Designing a helical minibinder against a RecO N-terminal domain

How can a small protein cover an oily patch that is bordered by charges and exposed backbone? Nonpolar side chains gain from leaving water, but polar groups buried alongside them need new partners. This is the problem posed by our site, on a DNA replication/recombination mediator RecO N-terminal domain-containing protein from the Patescibacteria group.

Target sequence: MATYQTNAIVLKREDIFEADRIYSLYTEDFGQVKAIAGSVRKINAKLSGHLEPFNIVWVELATKKNGDLFITTALSYQKFLSQNTLPAQAALFAKMADFTCFMLKGSQKDEMLWSYILESFSKADKIEVDNDPPERLASSSRAGEFLNAYKSDFIKIMGFGDNLEEALWYNY

Starting binder, 80 residues: MSKEFLKLLEAFINAAESAKKDNDEEGKEFLKEFAEALLDIAEKTGESEEAKEILRRFIKGFNEEALEEAKELYKELKEQ

The predicted pose of the binder on its target:
Amino acid sequence: MATYQTNAIVLKREDIFEADRIYSLYTEDFGQVKAIAGSVRKINAKLSGHLEPFNIVWVELATKKNGDLFITTALSYQKFLSQNTLPAQAALFAKMADFTCFMLKGSQKDEMLWSYILESFSKADKIEVDNDPPERLASSSRAGEFLNAYKSDFIKIMGFGDNLEEALWYNY
Amino acid sequence: MSKEFLKLLEAFINAAESAKKDNDEEGKEFLKEFAEALLDIAEKTGESEEAKEILRRFIKGFNEEALEEAKELYKELKEQ
Repeated sequence: MATYQTNAIVLKREDIFEADRIYSLYTEDFGQVKAIAGSVRKINAKLSGHLEPFNIVWVELATKKNGDLFITTALSYQKFLSQNTLPAQAALFAKMADFTCFMLKGSQKDEMLWSYILESFSKADKIEVDNDPPERLASSSRAGEFLNAYKSDFIKIMGFGDNLEEALWYNY
Repeated sequence: MSKEFLKLLEAFINAAESAKKDNDEEGKEFLKEFAEALLDIAEKTGESEEAKEILRRFIKGFNEEALEEAKELYKELKEQ
């Protein structure tokens, strides 16, 4: 059984049979991976609290013979959701995570994109949002404008990340 | 053909294949946005009219024929 350690952001949690959970993690070292934590070892409250969506975590992953990844350790060091988070802000995080999860379905290390994603979630945390309905992030709202810029800049970094000077020129 | 556009075209093709395989309607909406951004990049970097027309077809909606054309184009460009 091989083990790996990496920083990651929790993009998505899926509950499956009998209290198993599949986490979509965007990792600093391995790109996006899916990893299991489940009833075989029952997630204790400490592990579960560290793996809440959109947390930035340090994780230890272990492989089984069949290639499945299991989360053996998780320590969050940045959390974005709380009981005080406004619905529009929570929706913004969720839409950013959904976009990121869709765009990065392969496992590929990308240092520039990793930094961009973490910085973007941190900036999203600081946006002053209106009391917008969460199901409707209007493109003209502050959150909607942030989301549109996040997606546009994300795509540019995917293409131009190794040529930062060229990426800046392209924006002009 | 720029290296950056070729990299993005590959990512676009992979995302489109994934959305098709999974019948991912939300992913197909993201692909429209991706195609719009990629067309803007293609216009600014001077990519071929063939590349731009494939992207325009995707902007109108998910199109399997355009996906196959994109894959053929990518293969040709990779081999150059």

All structures and outcomes here are computed, and none has been measured.

The binder's first two helices face target F99, F102, M103, I155 and M158, with D98, K105 and K151 nearby and a loop running on from G159. Each design is compared with the parent, the best binder so far. Replacements always refer to the binder.

Design 1. K7->S + S18->W is predicted to destabilize the complex greatly. In the parent's helix 1, K7 lies against target M158 and hydrogen-bonds to its backbone, while S18 hydrogen-bonds to target K105. Shortening the lysine or putting a bulky ring in place of the serine could each be costly, but no reliable binding geometry emerges to distinguish them.

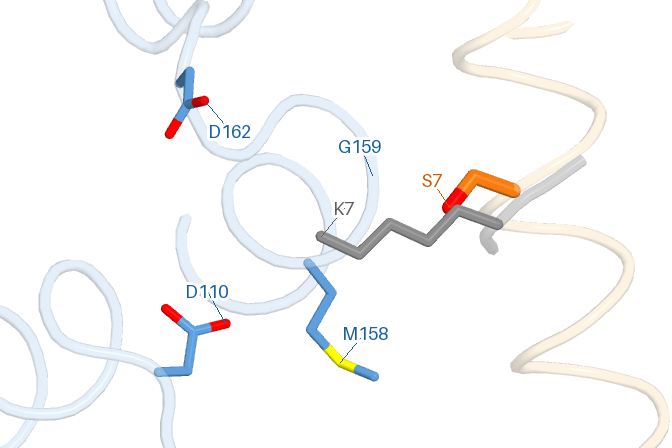
K7->S near target M158 and G159, with the old side chain gray, the new one orange and target residues blue. These views use one predicted model apiece and draw its polar contacts as dashes; only those that persist from model to model count as bonds in the text.

Design 2. A large destabilization is predicted for I41->N. In helix 2, I41 rests on target F160 and Y170, and its backbone hydrogen-bonds to Y170. The variant cannot be placed with confidence. Since only this residue changes, we infer that a polar amide is a poor substitute for hydrocarbon beside these rings.

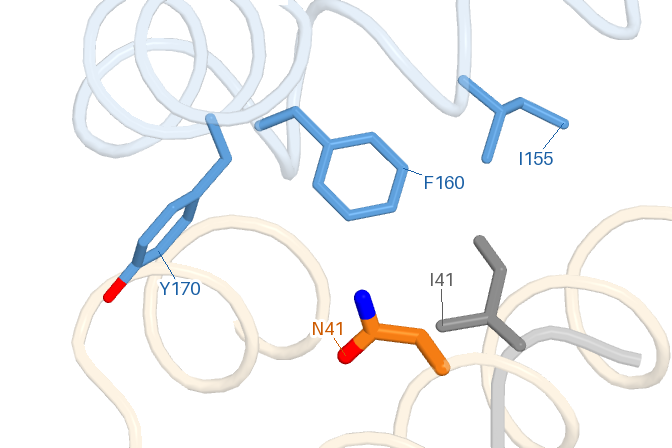
I41->N with target I155, F160 and Y170.

Design 3. K7->E + F34->M + T45->N is expected to destabilize the complex severely. It reverses the charge beside target M158 and removes the helix 2 ring that covers target M103 and I155; T45 has no lasting contact. The binder's placement becomes uncertain, and no single replacement can be blamed.

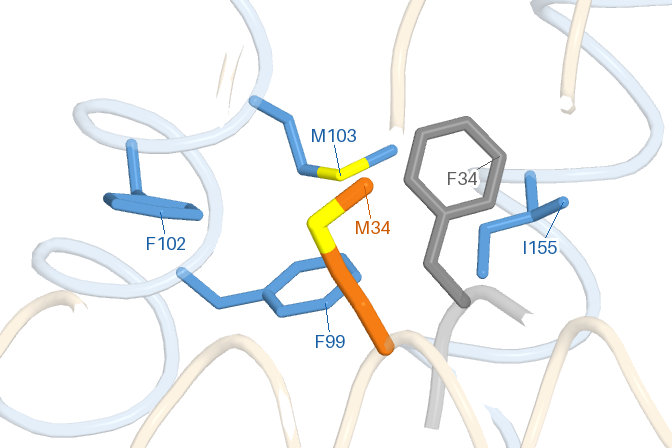
F34->M among target F99, F102, M103 and I155.

Design 4. With L8->I + F34->L, the predicted complex is much less stable. L8, in helix 1, sits against target I155, M158 and G159, next to the patch that F34 covers. Both replacements stay hydrophobic, yet no dependable arrangement is found, suggesting that shape matters too.

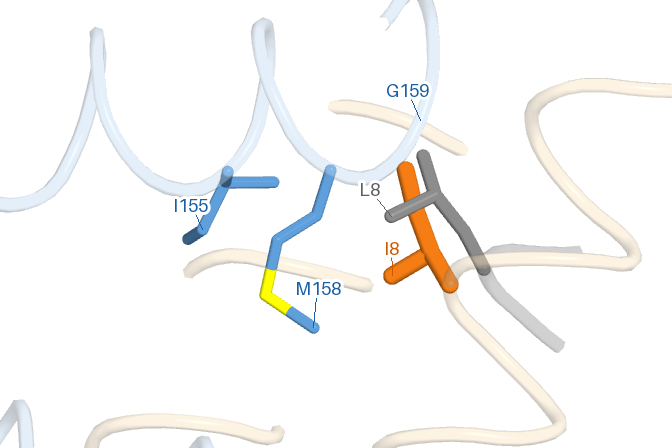
L8->I beside target I155, M158 and G159.

Design 5. E26->T is predicted to stabilize the complex. E26, in helix 2, holds a negative charge near target D98. Threonine makes no persistent contact, so the gain probably comes from relieving repulsion. This design becomes the parent.

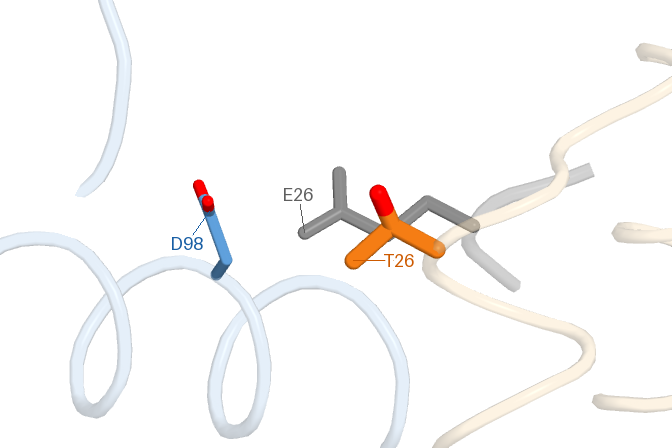
E26->T opposite target D98.

Design 6. F30->L + L31->I + F34->Y strongly destabilizes the modelled complex. In the parent, these helix 2 residues together cover target D98, F99, F102, M103 and I155. Reshaping them and bringing a hydroxyl to an oily surface may spoil the fit, although the predicted structure is too uncertain to show how.

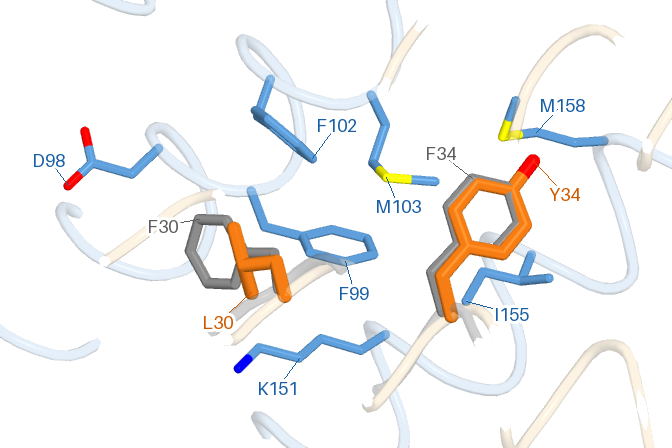
F30->L and F34->Y facing target F99, F102, M103 and I155.

Design 7. For F30->W + L31->Y + E33->Y, the prediction is a less stable complex. W30 keeps target F99 and F102, reaches K151 and hydrogen-bonds to D98, while Y31 stays on F102. Y33 touches target F99, K151 and I155 but gives up the salt bridge to K151. Elsewhere, binder A19, D22 and A37 lose their contacts with target F102, K105 and I155, respectively. The larger rings may keep the neighbouring helix surfaces from seating.

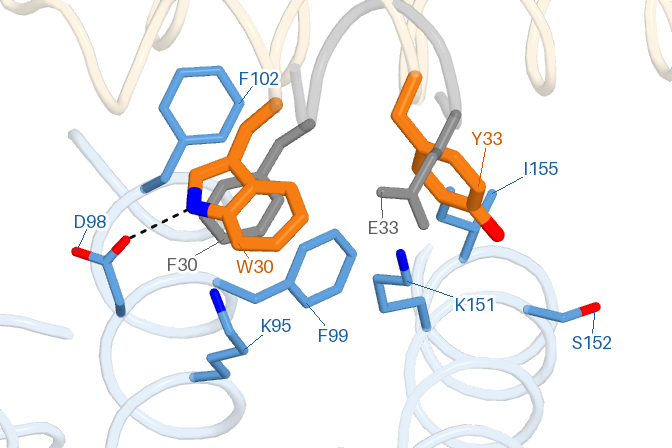
F30->W and E33->Y near target D98, F99, F102 and K151.

Design 8. A11->R stabilizes the predicted complex. The helix 1 alanine only grazes target M158, whereas arginine lies along M158 and L164 and forms a salt bridge with target D110. Its long stem and charged tip plausibly both help. The binder shifts, bringing F34 onto target M158 and costing K7 its hydrogen bond and K44 its contact with target Y170. R11 is carried forward.

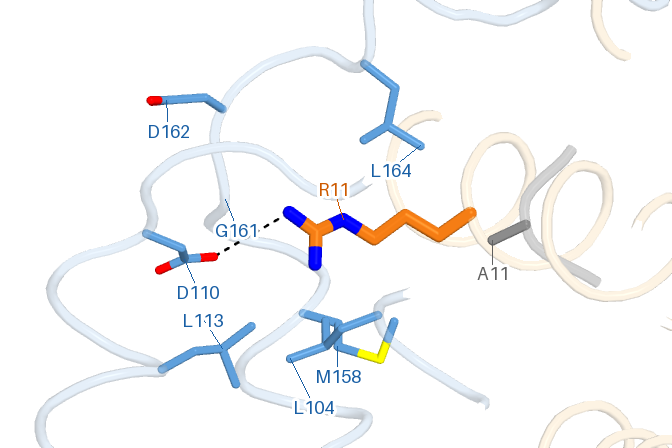
A11->R with target D110, M158 and L164.

Design 9. S18->E is predicted to destabilize the complex. By now S18 only brushes target K105. Glutamate might seem a natural partner for lysine, but it forms no stable contact, and the binder moves. The contacts leave the loss unexplained.

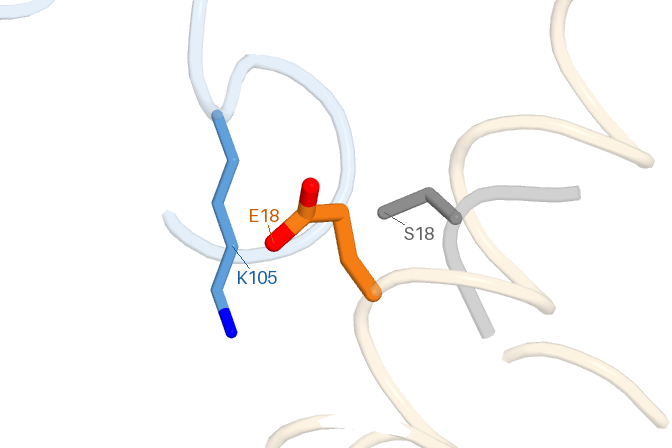
S18->E near target K105.

Design 10. Stabilization is predicted for L8->R + A15->Y + F34->I. The binder adopts a different orientation. R8 trades leucine's nonpolar contacts for hydrogen bonds to the backbone of target G159 and G161, which glycine leaves accessible. In helix 1, A15 touches only target F102, but Y15 also covers M103 and F160 and hydrogen-bonds to the M103 backbone. I34 keeps target M103 and I155 and exchanges M158 for F160. The credit belongs to the set, and all three enter the parent.

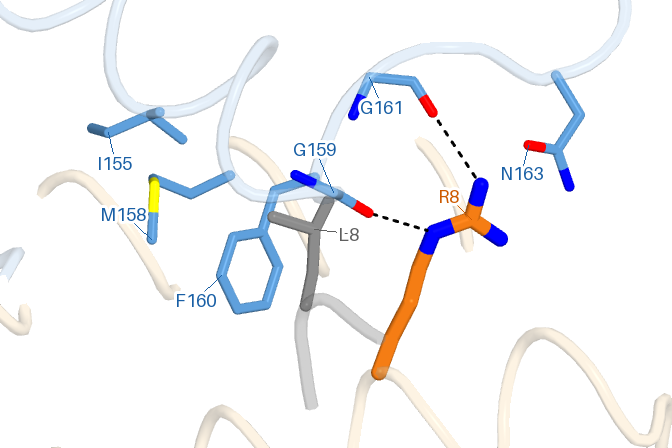
L8->R beside target G159, F160 and G161.

Design 11. R8->M + E33->F + I34->L is predicted to destabilize the complex markedly. M8 touches target F160 but cannot replace arginine's hydrogen bonds. F33 spreads over target F99, K151, S152 and I155 at the price of the salt bridge. L34 retains only target M103, and binder L38 loses F160. The new nonpolar contacts apparently fail to repay these combined losses.

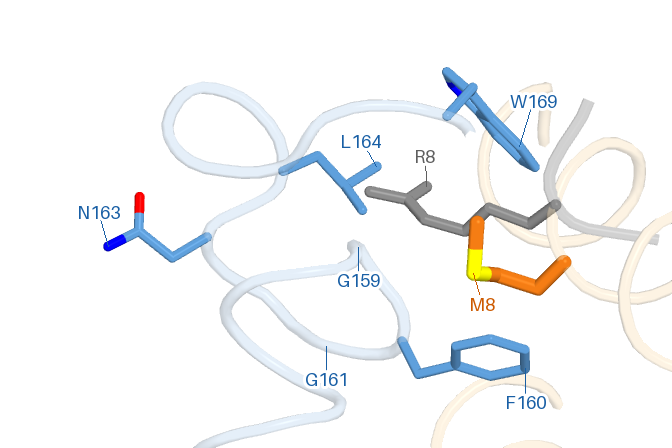
R8->M beside target G159, F160 and G161.

Design 12. E4->K leaves predicted stability essentially unchanged. Although E4 of helix 1 began against the target loop, neither it nor lysine engages the target in the current orientation, which probably explains the indifference to charge. The parent keeps E4.

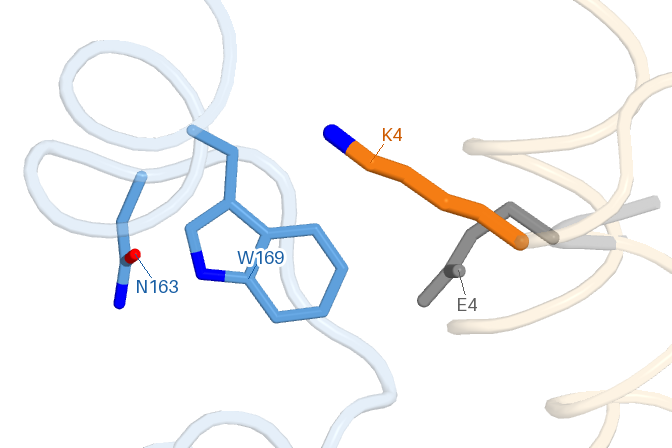
E4->K with target N163 and W169.

Design 13. D24->T + F30->A is expected to stabilize the complex. T24, in the loop between the helices, gives up a salt bridge to target K105. A30 still touches target F99 and F102, though no longer D98. Binder S18 and A19 now reach target F102, and T26 reaches D98, while L31 leaves F102 and R11 leaves F160. Removing the ring may let the helices settle closer, but its effect is not isolated. Both replacements are kept.

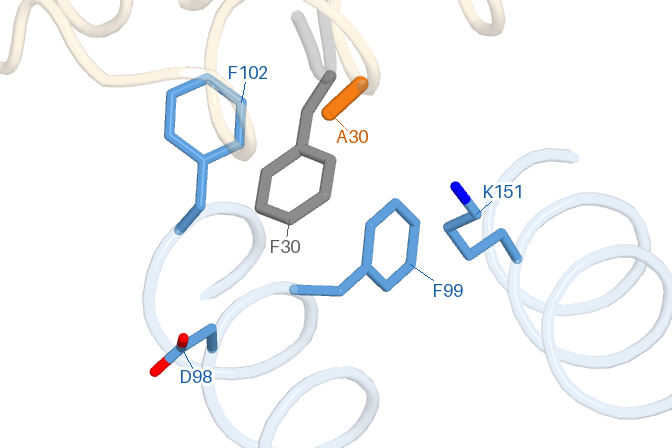
F30->A facing target D98, F99 and F102.

Design 14. A severe loss of stability is predicted for R11->M + A30->Y + I34->F. In the parent, R11 now rests on target Y172, and A30 and I34 meet the hydrophobic patch. No trustworthy placement survives. Rings at 30 and 34 were tolerated in the starting binder, but may crowd this rearranged interface.

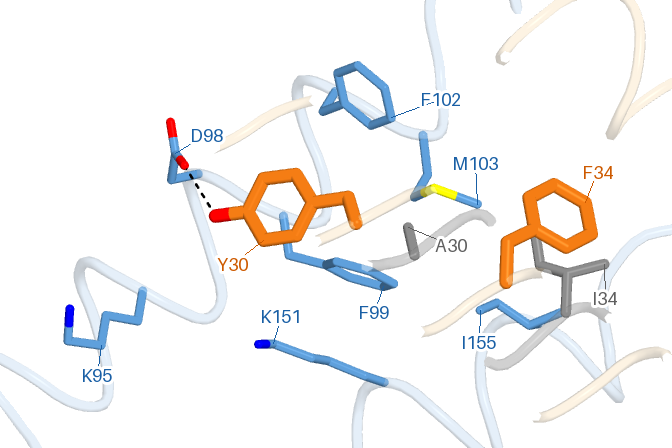
A30->Y and I34->F against target F99, F102, M103 and I155.

Design 15. E33->I has little effect on the complex's predicted stability. Isoleucine loses the salt bridge to target K151 but lies against K151 and I155, and binder E29 takes over the ion pair. R11 regains target F160 as I41 loses it. These exchanges seem to cancel, and E33 stays.

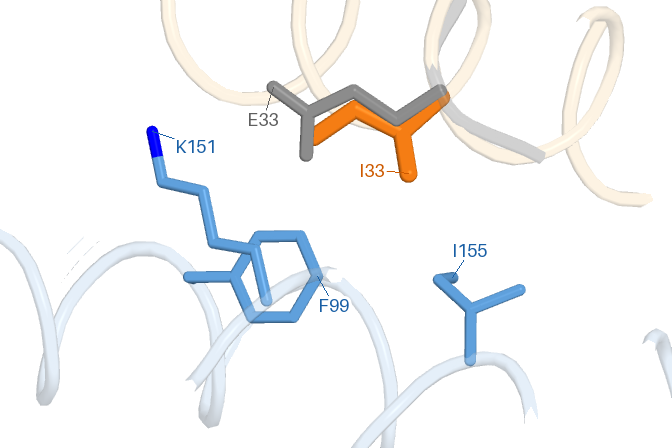
E33->I near target F99, K151 and I155.

Design 16. R11->V is predicted to be about neutral. Valine touches target F160, whereas arginine touches Y172. The salt bridge to target D110 seen in design 8 is already absent from the parent, so the charge may no longer matter much. R11 is retained.

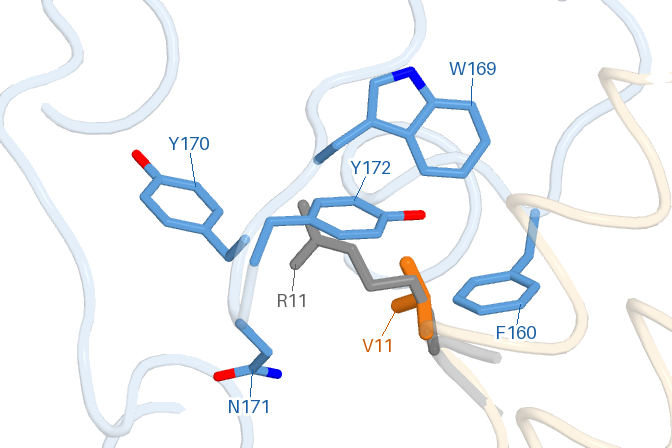
R11->V with target F160 and Y172.

Design 17. With K44->R, the modelled complex is about as stable as before. Either side chain at this helix 2 position forms a salt bridge with target D162, so either positive group appears adequate. The parent is unchanged.

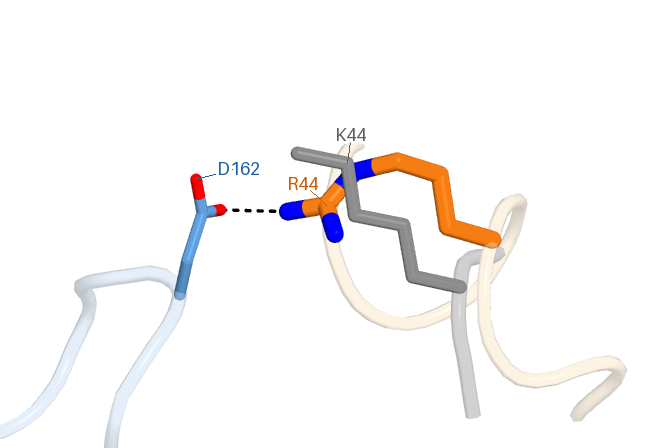
K44->R opposite target D162.

Design 18. G27->N + A30->L is predicted to destabilize the complex sharply. In helix 2, G27 just skims target F102, and A30 meets F99 and F102. Enlarging both leaves the binder without a well-defined position on the target, plausibly because there is little room over these rings.

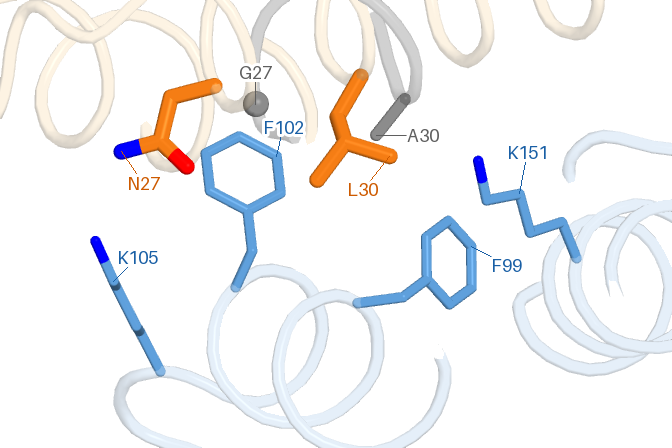
G27->N and A30->L near target F99 and F102.

The best binder is therefore design 13, which differs from the start by L8->R + A11->R + A15->Y + D24->T + E26->T + F30->A + F34->I. Its complex is predicted to be far more stable than the starting one, and its interface is modelled with confidence.

Final binder: MSKEFLKRLERFINYAESAKKDNTETGKEALKEIAEALLDIAEKTGESEEAKEILRRFIKGFNEEALEEAKELYKELKEQ

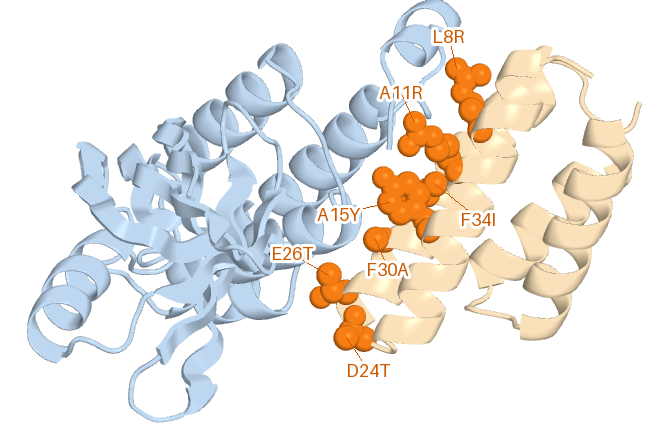
The whole final complex, with the target pale blue, the binder pale orange and side chains that differ from the start as orange spheres.

What does this target want? The predictions favor a fitted nonpolar cover over target F99, F102, M103, I155 and F160: tyrosine at binder position 15, isoleucine at 34, hydrocarbon at 38 and 41, and small residues at 18, 19, 27 and 30. Arginine at 8 supplies a hydrogen bond to the target G159 backbone. The choices at 8, 15, 30 and 34 arrived in combinations, so their individual worth is uncertain.

At the rim, the predictions favor a neutral residue at 26, near target D98. Binder D22, E33 and K44 pair with target K105, K151 and D162, although 33 also accepts isoleucine and 44 arginine. Positions 4 and 11 tolerate the alternatives tried in the final orientation. The models argue against negative charge at 18 or 26, asparagine at 41, and renewed bulk around 27 and 30.